# Substitutions in a minibinder against a DUF721 domain-containing protein

Target, a DUF721 domain-containing protein from Candidatus Marinimicrobia: MMKSIKGPLTALLTRLTGPRALIEHEAFHKWREVVGEKIAAVTEPEKIVSGVLYVRVRDHVWRNELMMMSGELVERYRSLMGETVVKKIKFI

Starting binder, 90 residues: SNLTNEEIAEKYAKEFSKAVEKYPNDEKKRHAALKKVVERLVEALKPKKNKGIKVAVILTFFDSVPKDQQEEAGLVLIEVLEEEGKELFQ

Computed backbone of the complex, before any changes:
């Protein structure tokens, strides 16, 4: 009763998808937290390949600013997720 | 024409909340309506290739539902995923 239903839901999702998808989903789910609402509204994470998070930028005005921020964004991921699941961010 | 992943999650969370509000006293109709909302979310996710994205949208949907509705949302999600999850994540 006191425990959140989110625990059982997450366990089911892990069973259905395996551990790699769990790592990816956490990174994608945290994207808004990492960049804030304004940037999240014009971006969308697409995939992680070998620790590189690929993020589509819908508003090209933001692309250069986000590229300059990428090191800081990686550090924010480390702070939120602990280990270096996201080692680099590329904007596409 | 295409919604972002976050827009998908938020759209279906709003539809979920509206269905809860529509049937406050009719648990059978509420459950059927909520199940249909979650089934539509699952259907919208099927074209996506990345399993991590599908999981992320499902969890963002859950977190976007009002807190007092999240237990019911989680139960309906589990029900639908037990039925359709293998196909969704194939």
């Amino acid at each position: 009763m006191m425990k959140s239903i989110k625990g059982p839901l997450t366990a089911l999702l892990t069973r259905l998808t395996g551990p790699r998808a769990l790592i990816e989903h956490e990174a994608f789910h945290k994207w808004r937290e990492v960049v804030g609402e304004k940037i999240a509204a014009v971006t969308e994470p697409e995939k992680i390949v070998s620790g590189v998070l690929y993020v589509r930028v819908r508003d090209h005005v933001w692309r250069n600013e986000l590229m300059m921020m990428s090191g800081e964004l990686v550090e924010r991921y480390r702070s939120l997720m602990g280990e270096t699941v996201v080692k680099k961010i590329k904007f596409i | 024409s295409n919604l972002t992943n976050e827009e998908i999650a938020e759209k279906y969370a709003k539809e979920f909340s509206k269905a809860v509000e529509k049937y406050p006293n009719d648990e059978k109709k509420r459950h059927a309506a909520l199940k249909k909302v979650v089934e539509r979310l699952v259907e919208a996710l099927k074209p996506k290739k990345n399993k991590g994205i599908k999981v992320a949208v499902i969890l963002t949907f859950f977190d976007s539902v009002p807190k007092d509705q999240q237990e019911e949302a989680g139960l309906v999600l589990i029900e639908v995923l037990e039925e359709e999850g293998k196909e969704l994540f194939q």

The site combined a largely nonpolar helical surface (target I5, L9, L12, L13, L16, H25 and F28) with charged residues including K6, R32 and E44. Binder helices 3 and 4 covered the nonpolar surface, while helix 1 reached R32 and E44. All structures and outcomes here are computational predictions, not experimental measurements. Each trial modified the current lead, initially the starting binder, and was compared with it.

## Trial 1: N50H, A56Y, F62D

Loop residue N50 grazed target E24, F28, E46 and K47. In helix 3, A56 contacted target H25 and F28, and F62 lay against I5, K6 and L9. The variant was predicted to bind far worse and could not be placed reliably. Introducing a charge beside target I5 and L9 was a plausible cause, although no substitution was isolated.

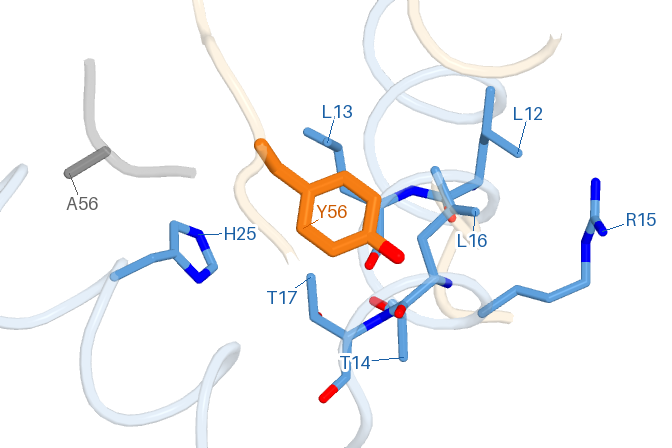
A56Y overlaid on the earlier design's pose near target L13 and H25, with the old side chain gray, the new one orange and target residues blue. Only one of the repeated predictions is pictured each time, with dashes for its possible hydrogen bonds; the description keeps to bonds found in a majority of the models.

## Trial 2: E71R, L75R

In helix 4, E71 brushed target I5 and L75 rested against it. Both substitutions together were predicted to be tolerated. R71 hydrogen-bonded to the backbone of target K3, perhaps offsetting R75's looser contact with I5.

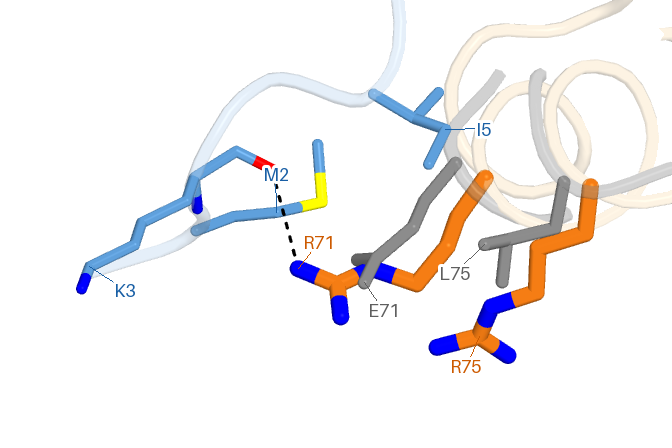
E71R and L75R with target M2, K3 and I5.

## Trial 3: N5H, F89Y

N5, in helix 1, hydrogen-bonded to target E44, including through backbone, while F89, in helix 4, covered target L13, L16 and T17. The result was a predicted loss. H5 retained hydrogen bonding but not the backbone bond, and Y89 lost L13. Either could have mattered; tyrosine's hydroxyl may suit this leucine-rich patch poorly.

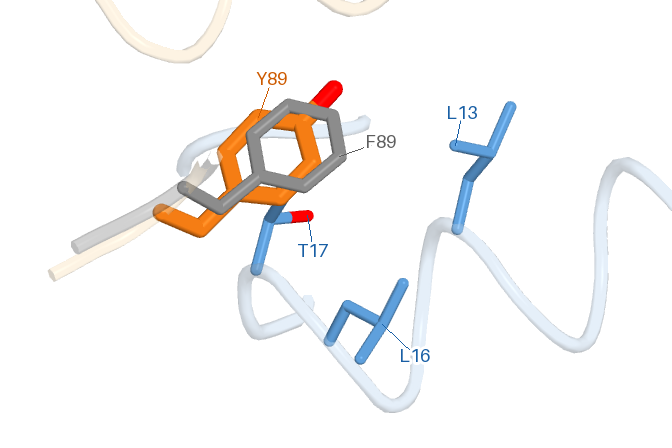
F89Y with target L13, L16 and T17.

## Trial 4: V76I

V76, in helix 4, had no persistent target contact. Predicted binding was essentially unchanged. The slightly larger isoleucine also stayed off the interface.

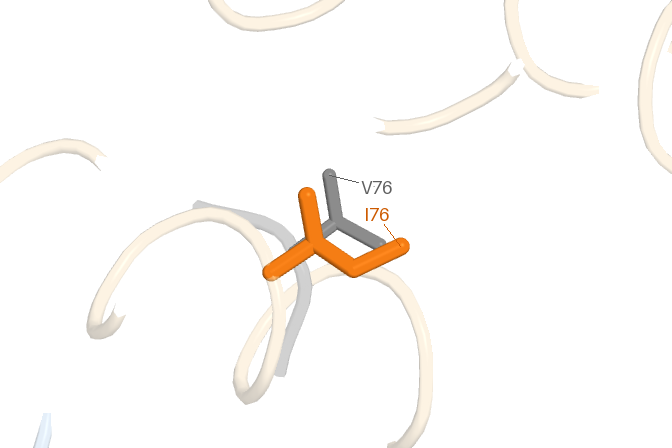
V76I, with no target residue close enough to draw.

## Trial 5: E82L

E82, in helix 4, contacted target L12 and formed a salt bridge with R15. Leucine was predicted to be tolerated. It kept the L12 contact, suggesting that the bridge contributed little or that nonpolar packing compensated.

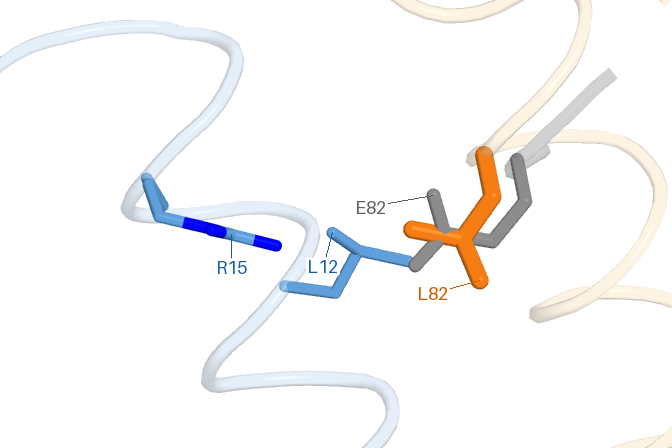
E82L with target L12 and R15.

## Trial 6: T4S, P47A

Of these loop residues, T4 lightly touched target E44 and R58, and P47 had no regular target contact. Predicted binding stayed level. The replacements behaved like the originals, and reduced packing elsewhere, on target R32 and L13, had no evident cost.

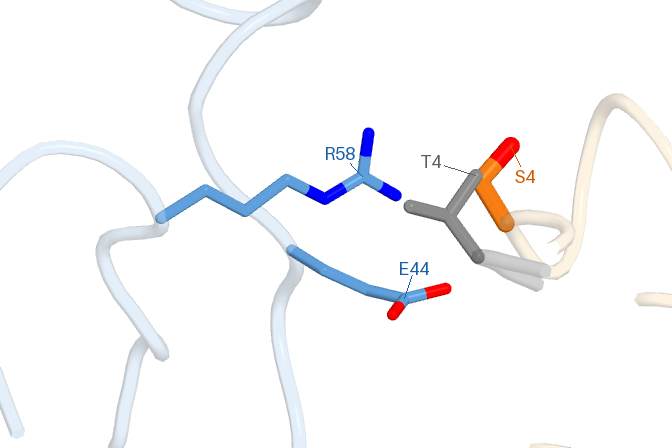
T4S with target E44 and R58.

## Trial 7: V55R, E82M, F89Y

V55, in helix 3, sat against target L13 and H25. E82 engaged target L12 and R15, and F89 covered L13, L16 and T17. The combination was predicted to impair binding. R55 exchanged H25 for a hydrogen bond to target T14, M82 kept only L12, and Y89 again lost L13. Binder E6 also lost its salt bridge to target R32. The resemblance to trial 3 cast suspicion on F89Y without isolating it.

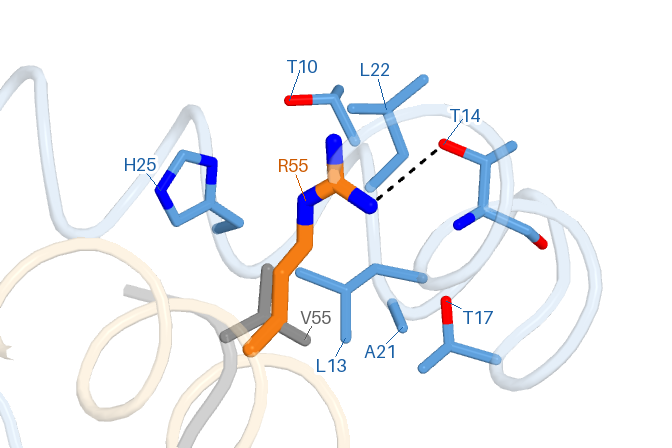
V55R with target L13, T14 and H25.

## Trial 8: E27K

E27, in helix 2, lay outside the interface. Reversing its charge was predicted to be neutral, probably because lysine did not engage the target either.

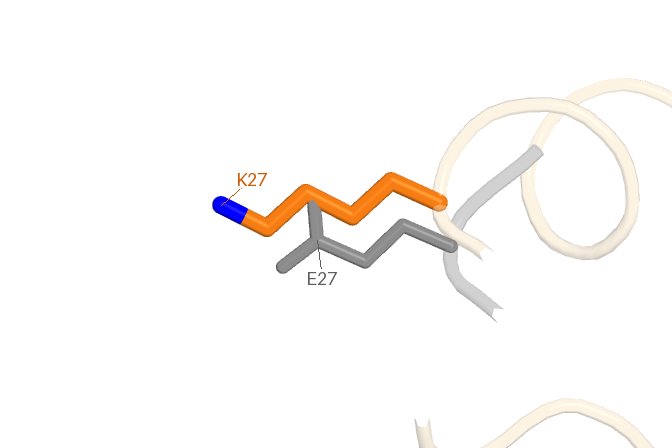
E27K, with no target residue near enough to show.

## Trial 9: E71Q

E71 made glancing contact with target I5. Removing its charge left predicted binding about the same. Q71 only skimmed target K3 and I5, consistent with a peripheral position.

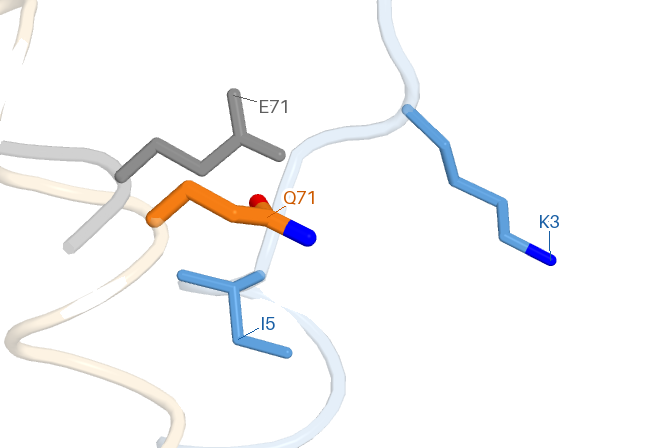
E71Q with target K3 and I5.

## Trial 10: G52L, I53L

In helix 3, G52 grazed target A21, E24, H25 and F28, while I53 contacted F28 and E46. The pair was predicted to be tolerated. L52 settled against target E24, H25 and F28, but L53 disengaged and binder N5 lost its hydrogen bonds to target E44. These changes may have cancelled out.

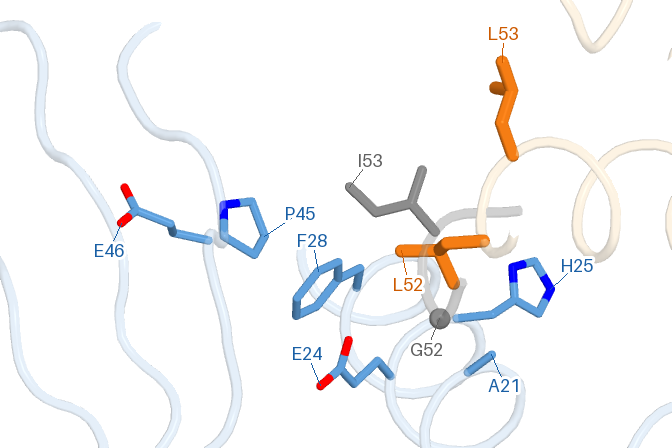
G52L and I53L with target E24, H25, F28 and E46.

## Trial 11: F62W, L75V

F62 covered target I5, K6 and L9, and L75 contacted I5. There was no appreciable predicted change. Both replacements kept these contacts, suggesting that the patch accepted nonpolar side chains of varied size.

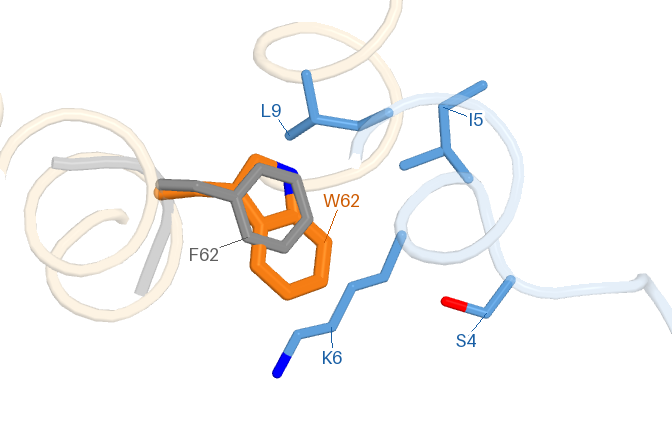
F62W with target I5, K6 and L9.

## Trial 12: D63Y, G74I, E82W

D63, in helix 3, formed a salt bridge with target K6 and a hydrogen bond with H29. G74, in helix 4, brushed target I5, and E82 engaged L12 and R15. The substitutions were predicted to be severely damaging, and no dependable binding arrangement emerged. Lost polar contacts or crowding by the larger side chains could have been responsible.

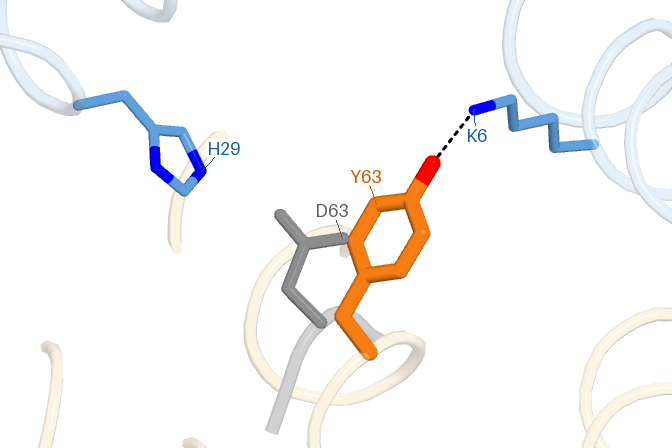
D63Y with target K6 and H29.

## Trial 13: E71D

E71 lay at the fringe of target I5. Shortening it was predicted to make little difference. D71 kept the same faint contact, again suggesting a permissive position.

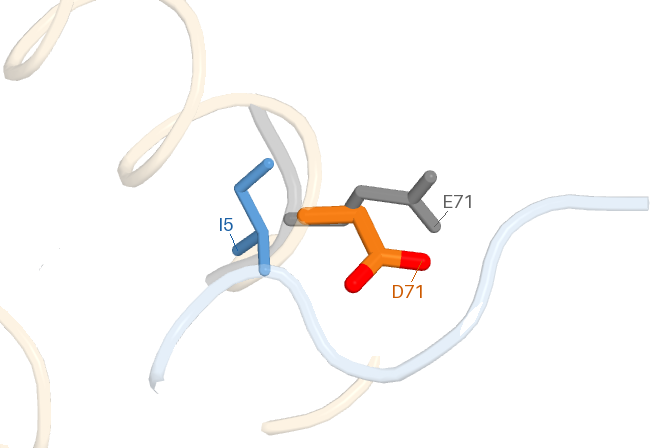
E71D with target I5.

## Trial 14: V55H, A56F

V55 contacted target L13 and H25, and A56 touched H25 and F28. The variant was predicted to bind far more tightly and became the current lead. H55 added target L22 and a hydrogen bond to T17, while F56 extended to H29. Binder T4 and K51 gained contacts with target E44 and T17, respectively. The phenyl ring probably covered the target's aromatic patch better than alanine's methyl, although H55 may also have contributed.

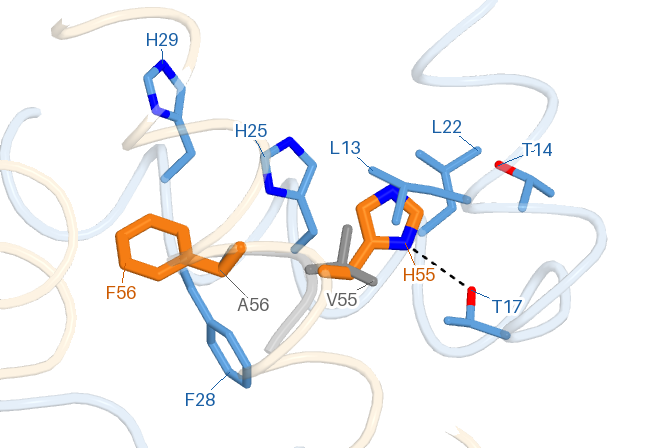
V55H and A56F with target L13, T17, L22, H25, F28 and H29.

## Trial 15: N50S, H55V, F56Y

N50 skimmed target E24, F28, E46 and K47. H55 contacted target L13, L22 and H25 and hydrogen-bonded to T17, while F56 covered H25, F28 and H29. A predicted gain made this variant the current lead. S50 rested against target K47, and binder K49 reached target E46. V55 and Y56 preserved their predecessors' packing, but the T17 hydrogen bond disappeared. Histidine was therefore dispensable here, and Y56 was unlikely to explain trial 1 alone. The gain could not be assigned to one substitution.

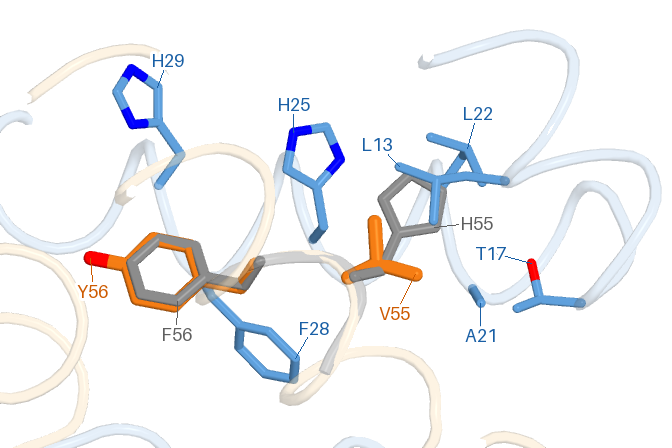
H55V and F56Y with target L13, L22, H25, F28 and H29.

## Trial 16: E6Q, G52Y

E6, in helix 1, formed a salt bridge with target R32, and G52 grazed target A21, E24, H25 and F28. This pair produced a large predicted loss. Neutral Q6 lost the bridge and only brushed target E44. Y52 contacted target A21 and E24, while binder I53 and V55 lost target F28 and L22, respectively. Leucine had been accommodated at 52 in trial 10, so the lost charge or tyrosine's greater bulk may have been responsible.

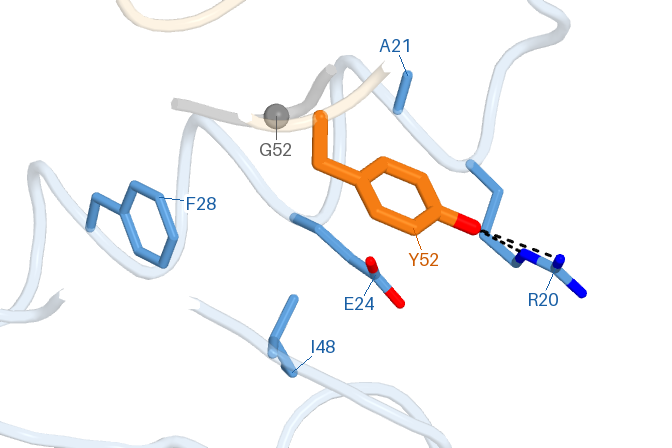
G52Y with target A21, E24 and F28.

## Trial 17: V65L

Loop residue V65 made no sustained target contact. The variant was predicted to bind better and became the current lead. L65 also stayed off the target, and binder K49 lost target E46, so the contacts did not explain the gain.

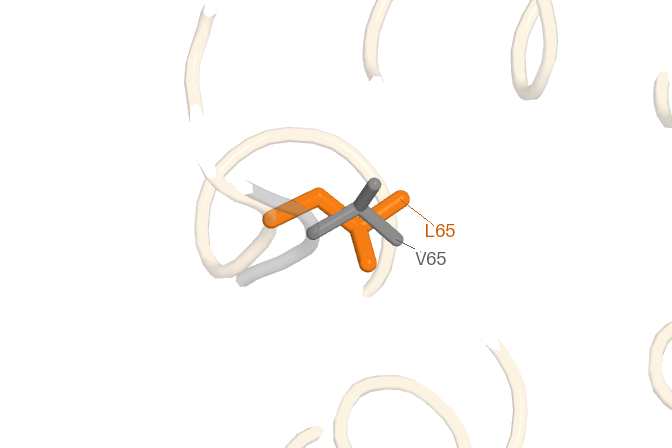
V65L, with no target residue within drawing range.

## The final design

The best design came from trial 17 and carried N50S, A56Y and V65L. It was predicted to bind far better than the starting binder, with a confidently modelled interface.

Final binder: SNLTNEEIAEKYAKEFSKAVEKYPNDEKKRHAALKKVVERLVEALKPKKSKGIKVYVILTFFDSLPKDQQEEAGLVLIEVLEEEGKELFQ

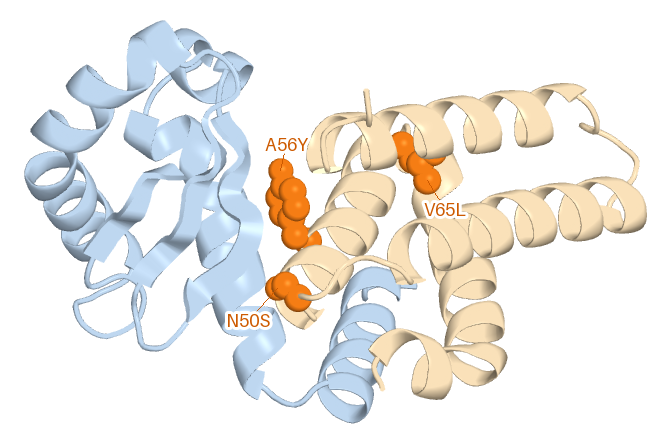
The final complex, with the target pale blue, the binder pale orange and side chains differing from the start as orange spheres.

## What the predictions favored

The predictions favored an aromatic residue at binder position 56, against target H25, F28 and H29, although this substitution was never tested alone. Nonpolar binder residues carried much of the remaining interface: I53 on target F28; V55, I58 and L59 around L13; F62 and I78 around I5 and L9; and F89 on L13, L16 and T17. Position 62 also accepted tryptophan, and 55 accepted histidine.

The final design kept polar contacts from binder N5, E6 and D63 to target E44, R32 and K6, respectively. Serine at 50 and leucine at 65 accompanied predicted gains, while positions 27, 71, 75, 76 and 82 tolerated change.

The predictions argued for caution with aspartate at 62, tyrosine at 52 or 89, arginine at 55, histidine at 5, added bulk at 74, and removal of the charge at 6 or 63. Each appeared only in combined substitutions, so its individual cost remained uncertain.